Reading a nanobody's interface with the XerD core-binding domain

A methionine lies among leucines on one helical face of the core-binding domain of XerD, a tyrosine recombinase from Agrobacterium fabrum. This oily patch, bordered by polar and charged side chains, is the target site for a 126-residue nanobody.

Target sequence: GRDGARLESFLEMMSAERGAAANTLSSYEHDLADLREFLGRRGQSLTEAQTPDLSAYLTHLAAQGFAATSQARRLSSMRQFYRFLY

Starting binder sequence: EVQLLESGGGEVQPGGSLRLSCAASGFFISNAVLSWYRQAPGKQREWVSTINPEGNTKYAESVKGRFTISRDNAKNTLYLQMSSLRAEDTAVYYCAAFPFPSRAGFFFWQDIQYYWGQGTLVTVKP

Predicted starting complex, target first:
């Protein structure tokens, strides 16, 4: 789908630009897949998500009890992906 | 500059109540995910409660029914009303914020980061 194609393009761009730290790419993929699954339960895609959807995701992460460092990493992955799209 | 300043901590007897405040500056709390965390001595920091920009709230199971998160947008202040306090609630309480940009929606994510306050100590006497 469109989310999959965009995610693949993002990972390819990050690989080419950064010279492919494989664990870094794996972290991006894992973090964005989790976001995509959450958004899907709300009827949204990665590309259609709006501020309320992303706010709901951050609230969900807090409710899961993730450490602050894990939340920061996931936020960084989100920032890089959405910056890539635009 | 974003700042979060907690207050309202103190000593209280079991079963007592306290209200914590977190004064925010440098952003509008109406457009942020706002949370309370706590850290007891020798333990990891744990999530307590969250309120999102839409006003939806969530609570850790250990505090459900006893704690209420709220905010006053006009005062730019986040609150945690704590009641029926127990010894295990003794901790330093931190507020945390993830502000969204006030303009142009999520497409302008380059300025977004997570902020923490300094903490306020709550001691529930045995």

Every structure and binding outcome here is computed, not measured. Residues are numbered sequentially along each chain, without an antibody numbering scheme.

At the start, the binder's third loop, CDR3, places Trp109 against that methionine, target Met78, along with Leu54 and Arg79. The other loops and the framework add contacts, including a hydrogen bond from binder Tyr37 to target Gln71. Each mutant carries substitutions in the best binder so far, called the working design.

The first mutant combines p.Phe100Tyr and p.Gly105Leu in CDR3. The phenylalanine rests on target Thr51 and Ser55, and the glycine grazes Thr51. Which is predicted to bind more tightly, the mutant or the starting design?

Result: The starting design, which stays. The mutant has no reliable modelled position on the target. Either the added hydroxyl or the loss of glycine's flexibility could be responsible.

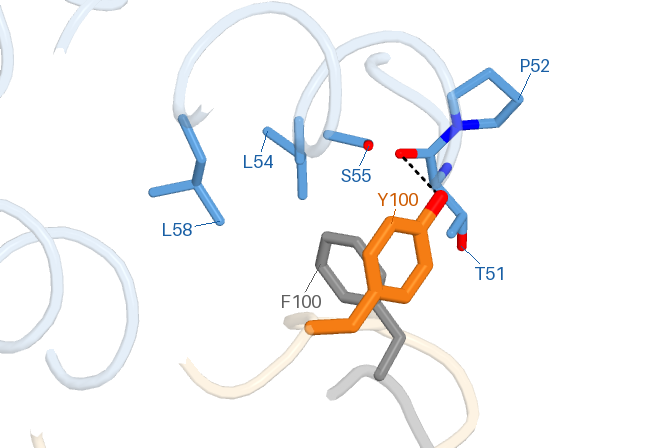
The p.Phe100Tyr site, with the old side chain gray, the new one orange, and target Thr51, Pro52, Leu54, Ser55 and Leu58 blue. In every panel, a dashed line is a polar contact in that particular model; the text follows the consensus of the predictions, so the two can differ.

In CDR3, p.Pro101Glu replaces a proline that has no lasting contact with the target. Is binding expected to get better or worse?

Result: Worse, most likely, and the substitution is dropped. No convincing complex emerges. Proline restricts the backbone, so it may help shape the loop without touching the target.

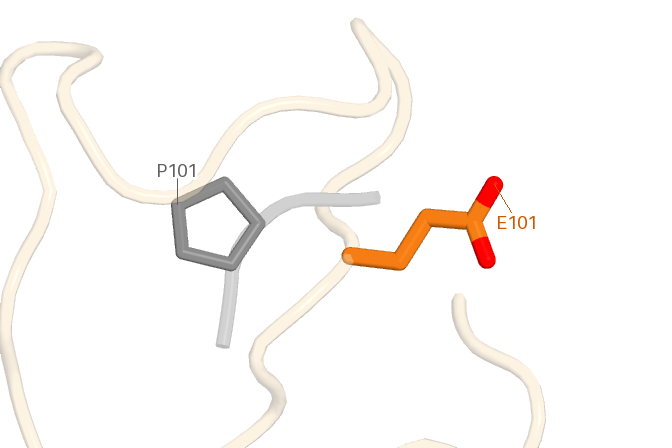
The p.Pro101Glu site, with no target residue near enough to draw.

With p.Phe106Arg, a CDR3 ring that only brushes target Thr47 and Tyr86 becomes a long, charged side chain. Could this cost the binder some of its predicted grip?

Result: No, the modelled grip tightens, and this becomes the working design. Arg106 lies against target Tyr86 and hydrogen-bonds to it. Binder Phe98 also gains target Leu54, while binder Phe107 reaches target Ala49 and Gln50. This edge of the site seems to suit a side chain that can both pack and donate hydrogen bonds.

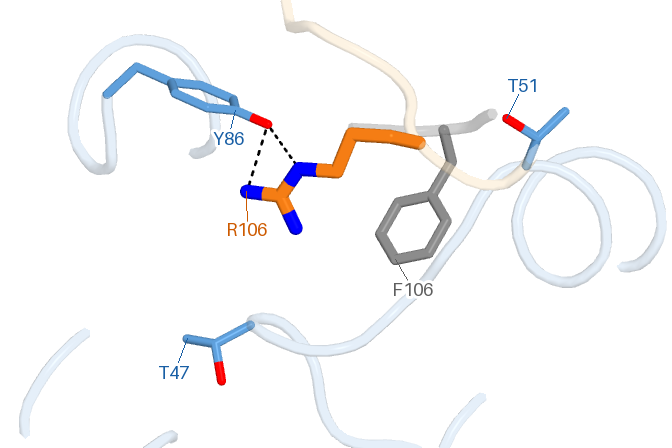
The p.Phe106Arg site with target Thr47, Thr51 and Tyr86.

The next mutant joins p.Phe98Leu, p.Phe100Pro and p.Ile112Arg in CDR3. Phe98 touches target Leu54, Leu58 and Leu75, and Phe100 touches target Thr51, Leu54 and Ser55. Ile112 sits against target Leu75, Met78, Arg79 and Tyr82, with a backbone hydrogen bond to Arg79. Is the prediction a stronger binder, a weaker binder or no change?

Result: A far weaker predicted binder, with no dependable pose, and it is discarded. Removing rings and bringing a positive charge near target Arg79 could each hurt, but their effects cannot be separated.

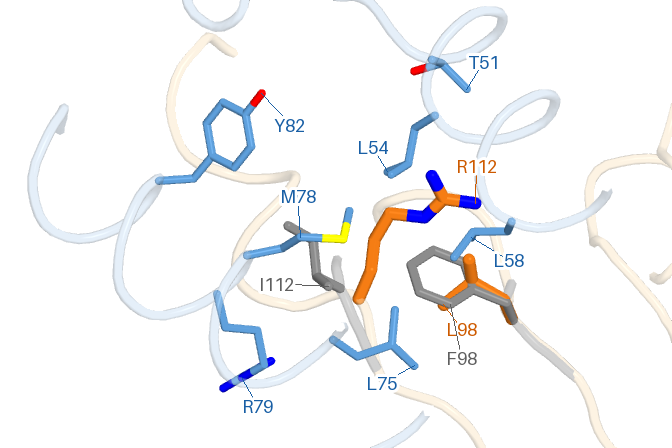
The p.Ile112Arg and p.Phe98Leu sites with target Leu54, Leu58, Leu75, Met78, Arg79 and Tyr82.

On its own, p.Phe100Ile trades the ring on target Thr51, Leu54 and Ser55 for a branched side chain. Is it computed to be affinity-enhancing, affinity-reducing or neutral?

Result: Affinity-reducing in the prediction, so Phe100 stays. Ile100 keeps target Thr51 and Ser55 but loses Leu54. Binder Phe98, Phe107 and Ile112 also lose target Leu54, Ala49 and Tyr82, respectively. Being hydrophobic is apparently not enough here, and the ring's reach may matter.

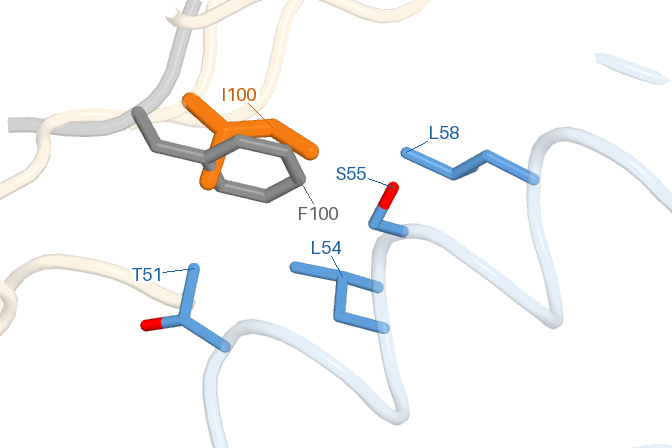
The p.Phe100Ile site with target Thr51, Leu54, Ser55 and Leu58.

In CDR2, p.Pro53Thr and p.Lys58Glu replace a proline that skims target Ser55 and a lysine lying on target Thr59 and Ala63. What is the predicted verdict: tighter, looser or the same?

Result: About the same predicted binding, and neither is kept. Thr53 hydrogen-bonds to target Ser55 through backbone and side chain, and binder Glu54 forms a salt bridge with target Arg42. Glu58 retains only target Thr59, however, and CDR3 loses some packing. The gains and losses may cancel.

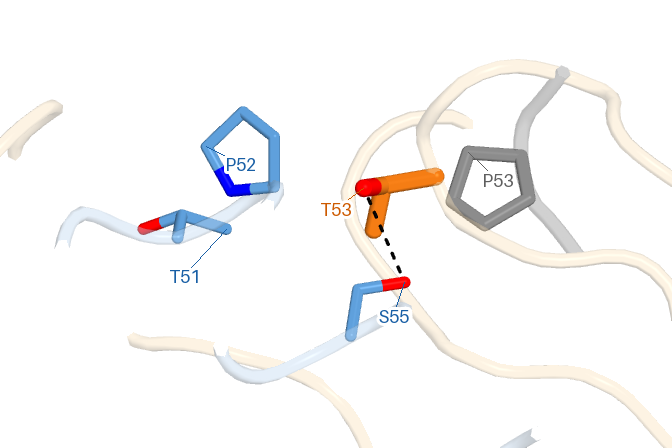
The p.Pro53Thr site with target Thr51, Pro52 and Ser55.

Another mutant carries p.Asn52Tyr in CDR2 with p.Gly105Phe and p.Gln113Tyr in CDR3. The old residues make only glancing contacts: the asparagine with target Ser55 and Thr59, the glycine with target Gln50 and Thr51, and the glutamine with target Arg79. Which is modelled to bind more tightly, mutant or working design?

Result: The working design, by a wide margin, so it stands. The mutant cannot be placed with confidence. One or more of the new rings may lack room, though none is tested alone.

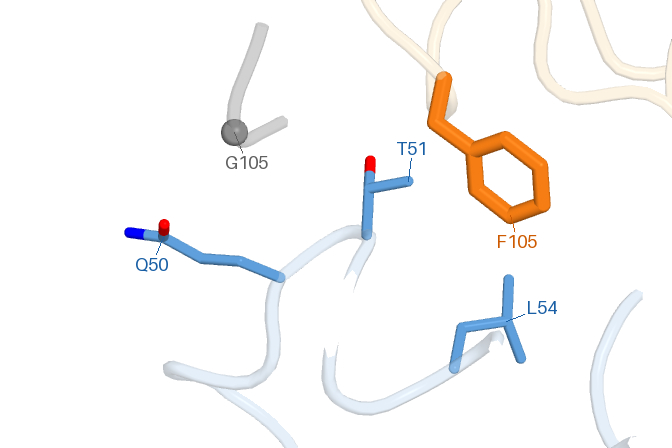
The p.Gly105Phe site with target Gln50, Thr51 and Leu54.

The substitution p.Arg106Leu replaces the CDR3 arginine that leans on and hydrogen-bonds to target Tyr86. Does predicted binding get better or worse?

Result: Worse, most likely, with no trustworthy pose, and Arg106 remains. Neither leucine nor the original phenylalanine has a side chain that can donate a hydrogen bond, which suggests that arginine's polar tip is useful.

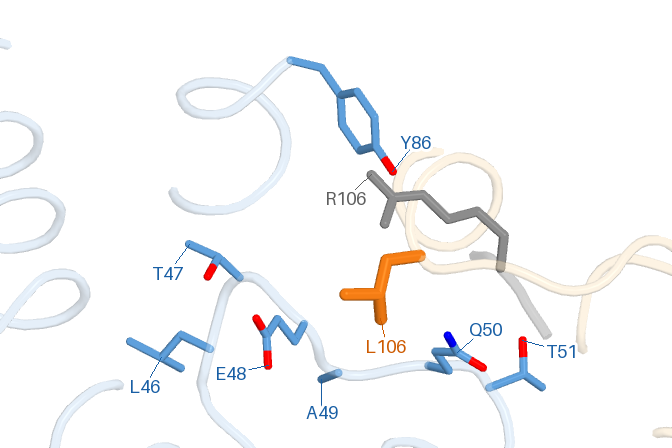
The p.Arg106Leu site with target Leu46 through Thr51 and Tyr86.

Next come p.Val33Phe in CDR1 and p.Phe98Met in CDR3. The valine meets target Ser55 and Leu58, and Phe98 meets target Leu54, Leu58 and Leu75. Could the pair loosen the modelled grip?

Result: Yes, the predicted grip loosens, and both are set aside. Phe33 touches target Leu58 and Thr59, while Met98 keeps target Leu58 and Leu75 but misses Leu54. Binder Trp109 and Gln110 gain contacts as Thr50 and Phe107 lose some. Redistributing bulk around target Leu58 may spoil the fit.

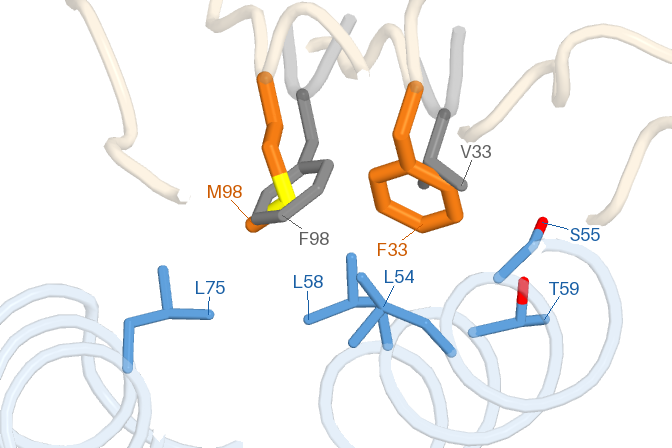
The p.Phe98Met and p.Val33Phe sites with target Leu54, Ser55, Leu58, Thr59 and Leu75.

In CDR3, p.Phe108Tyr changes a ring with no stable target contact, and p.Gln113Tyr changes the glutamine that grazes target Arg79. Where does the prediction sort this mutant: stronger, weaker or unchanged?

Result: A stronger predicted binder, and both substitutions join the working design. Tyr108 settles on target Tyr86 and Tyr113 on target Arg79, although binder Thr50, Arg106 and Ile112 give up some packing. Tyrosine plausibly suits this border because it can lie against rings or arginines while tolerating water. The credit belongs to the pair.

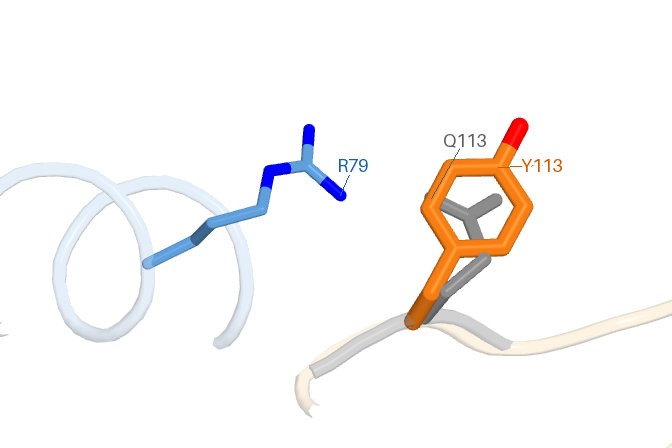
The p.Gln113Tyr site with target Arg79.

With p.Ser102Arg, a small CDR3 residue that just reaches target Thr51 becomes large and charged. Is this expected to enhance affinity, reduce it or be neutral?

Result: It reduces predicted affinity and is not retained. Arg102 finds no steady partner. Binder Ile112 regains target Leu75, but the backbone of binder Arg106 loses a hydrogen bond to target Thr51, so the cost may come indirectly from a shift in the loop.

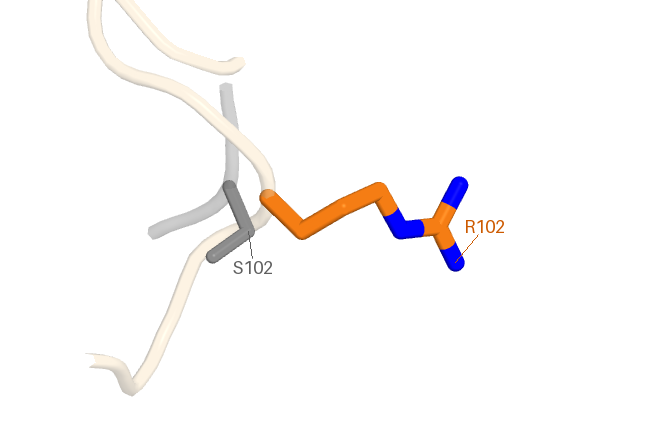
The p.Ser102Arg site, with no target residue within drawing range.

The following mutant combines p.Lys58Asn in CDR2 with p.Tyr108Ala and p.Ile112Asn in CDR3. The lysine contacts target Thr59 and Ala63, the tyrosine target Tyr86, and the isoleucine target Met78, Arg79 and Tyr82. Is computed binding tighter, looser or the same?

Result: Far looser in the prediction, with no credible complex, and nothing carries forward. Like the earlier arginine at binder position 112, asparagine may be too polar for the surface around target Met78, but both come with other substitutions.

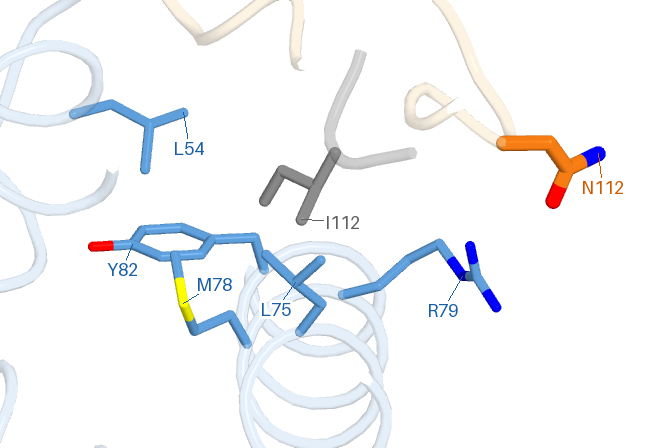
The p.Ile112Asn site with target Leu54, Leu75, Met78, Arg79 and Tyr82.

Now p.Phe100Ile is paired with p.Gln110Ala in CDR3. The ring covers target Thr51, Leu54 and Ser55, while the glutamine has no regular partner. Which is expected to hold the target more tightly, mutant or working design?

Result: The working design, which is kept. Ala110 reaches target Tyr82 and Arg83, and binder Tyr37 and Trp109 gain contacts. Yet Ile100 leaves target Thr51, and binder Gly105 and Arg106 lose their backbone hydrogen bonds to it. Since p.Phe100Ile is also unfavorable alone, it is the likelier cause.

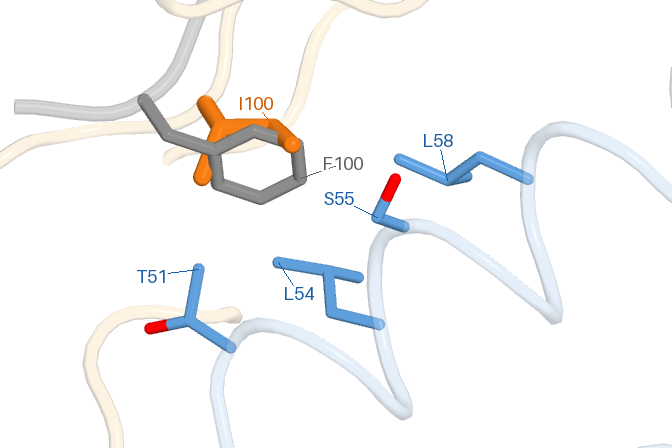
The p.Phe100Ile site beside target Thr51, Leu54, Ser55 and Leu58.

Also in CDR3, p.Arg103Tyr accompanies p.Gln110Ala. The arginine brushes target Thr51 and Pro52, and the glutamine makes no persistent contact. Does modelled binding get better or worse?

Result: Much worse, most likely, and the mutant is dropped. Neither new residue holds a target contact. Binder Arg106 loses its backbone bond to target Thr51, though it and binder Thr50 recover some packing. These modest changes do not explain so large a decline.

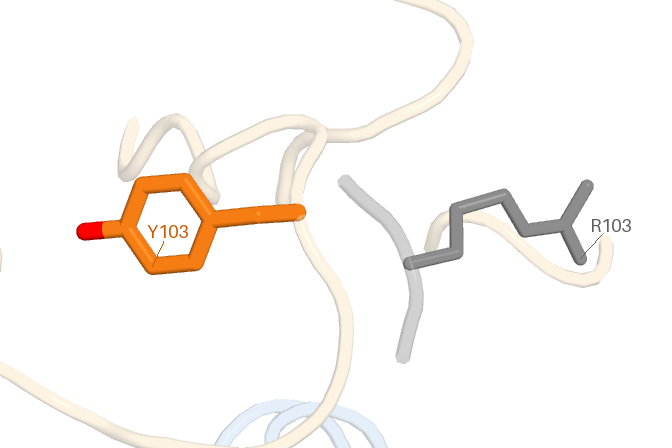
The p.Arg103Tyr site, with no target residue close enough to show.

A related mutant carries p.Arg103Tyr, p.Gln110Ala and p.Tyr114Leu. The additional substitution replaces a CDR3 tyrosine resting on target Gln71 and Leu75. Could this set cost the binder some predicted grip?

Result: No, the computed grip tightens, and all three enter the working design. Leu114 touches only target Gln71, and Tyr103 still has no steady partner. Ala110 now nestles against target Tyr82 and Arg83, with a backbone hydrogen bond to Arg83. Binder Tyr37 and Glu54 gain hydrogen bonds to the target's Ala62 backbone and Ser55, respectively, while binder Gly105 and Arg106 lose theirs to target Thr51.

Only p.Tyr114Leu separates this mutant from the previous one, so it makes the difference in this background. The smaller side chain may let CDR3 seat differently.

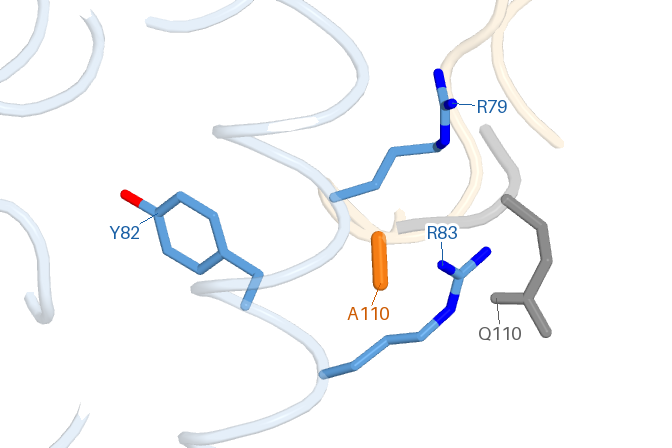
The p.Gln110Ala site with target Arg79, Tyr82 and Arg83.

Next, p.Asn52Asp in CDR2 joins p.Phe98Gly and p.Phe100Ile in CDR3. The asparagine skims target Ser55 and Thr59. Phe98 now lies on target Leu58, Leu61 and Leu75, and Phe100 on target Thr51, Leu54, Ser55 and Leu58. Is the predicted binder stronger, weaker or unchanged?

Result: Far weaker by prediction, without a well-defined pose, and it is discarded. Stripping the rings from the target's leucines is a plausible cause, although the new charge could contribute.

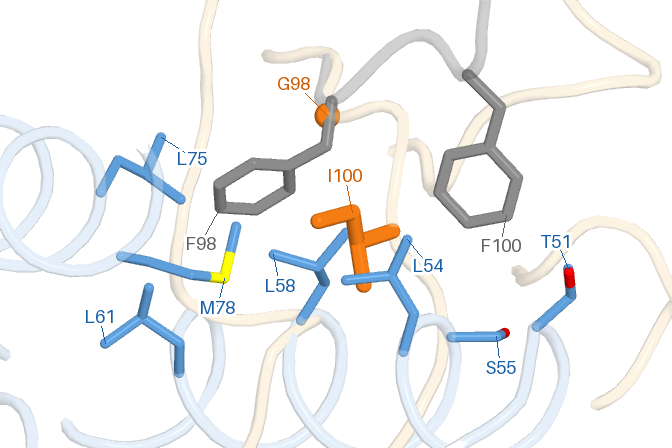
The p.Phe100Ile and p.Phe98Gly sites with target Thr51, Leu54, Ser55, Leu58, Leu61, Leu75 and Met78.

The pair p.Phe98Gly and p.Phe100Ile replaces the same leucine-facing rings while leaving binder Asn52 alone. Is it modelled as affinity-enhancing, affinity-reducing or neutral?

Result: Strongly affinity-reducing in the prediction, and not kept. Again no reliable complex forms, so the aspartate is not needed for a large loss.

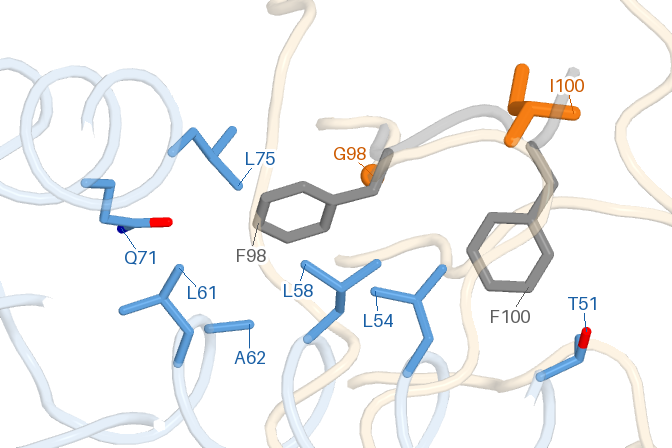
The p.Phe100Ile and p.Phe98Gly sites with target Thr51, Leu54, Leu58, Leu61, Ala62, Gln71 and Leu75.

Alone, p.Phe98Gly removes the CDR3 side chain that spans target Leu58, Leu61 and Leu75. What is the computed verdict: tighter, looser or the same?

Result: Far looser predicted binding, with no settled pose, so Phe98 stays. This substitution suffices for a large loss, probably because glycine leaves a hydrophobic gap and makes the loop more mobile.

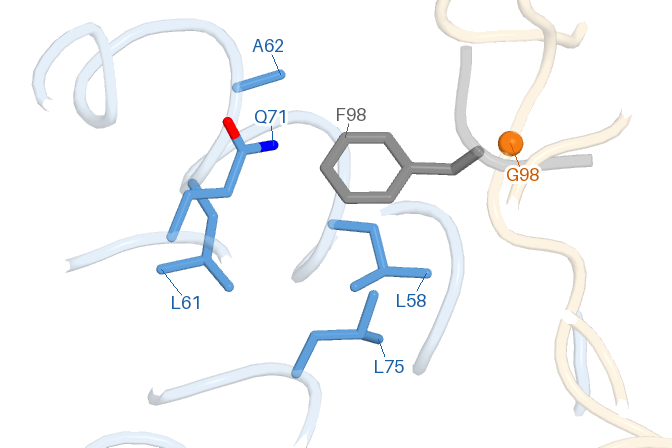
The p.Phe98Gly site with target Leu58, Leu61, Ala62, Gln71 and Leu75.

The best design overall carries p.Arg103Tyr, p.Phe106Arg, p.Phe108Tyr, p.Gln110Ala, p.Gln113Tyr and p.Tyr114Leu. It is predicted to bind far better than the start, with moderate confidence in its modelled interface.

Final binder sequence: EVQLLESGGGEVQPGGSLRLSCAASGFFISNAVLSWYRQAPGKQREWVSTINPEGNTKYAESVKGRFTISRDNAKNTLYLQMSSLRAEDTAVYYCAAFPFPSYAGRFYWADIYLYWGQGTLVTVKP

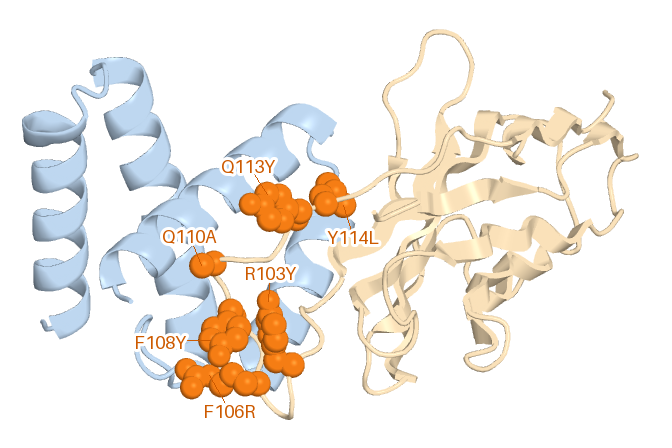
The whole final complex, with the target pale blue, the binder pale orange and the side chains that differ from the start as orange spheres.

The predictions favor a hydrophobic CDR3 over the target's leucines and Met78. Binder Phe98 covers target Leu58, Leu61 and Leu75, and binder Phe100 covers target Thr51, Leu54, Ser55 and Leu58. Binder Trp109, never varied, spreads across a surface that includes target Leu35, Leu39, Met78 and Tyr82, while binder Ile112 meets target Leu54, Leu58 and Met78. Framework Tyr37, Trp47 and Trp116 extend the interface.

Around this core, they favor binder Tyr113 against target Arg79 and hydrogen-bonded to Arg83, and a small Ala110 in company with Leu114 and Tyr103. Binder Arg106 and Tyr108 each arrive with a predicted gain and a contact to target Tyr86, though neither keeps a steady contact in the final model.

The predictions argue against shrinking the rings at binder positions 98 and 100, putting glutamate at 101 or arginine at 102, and making 106 purely hydrophobic. Less certainly, because other substitutions come along, they disfavor bulk at 105 and polar residues at 112. New contacts at the rim appear to pay only while the aromatic core is preserved.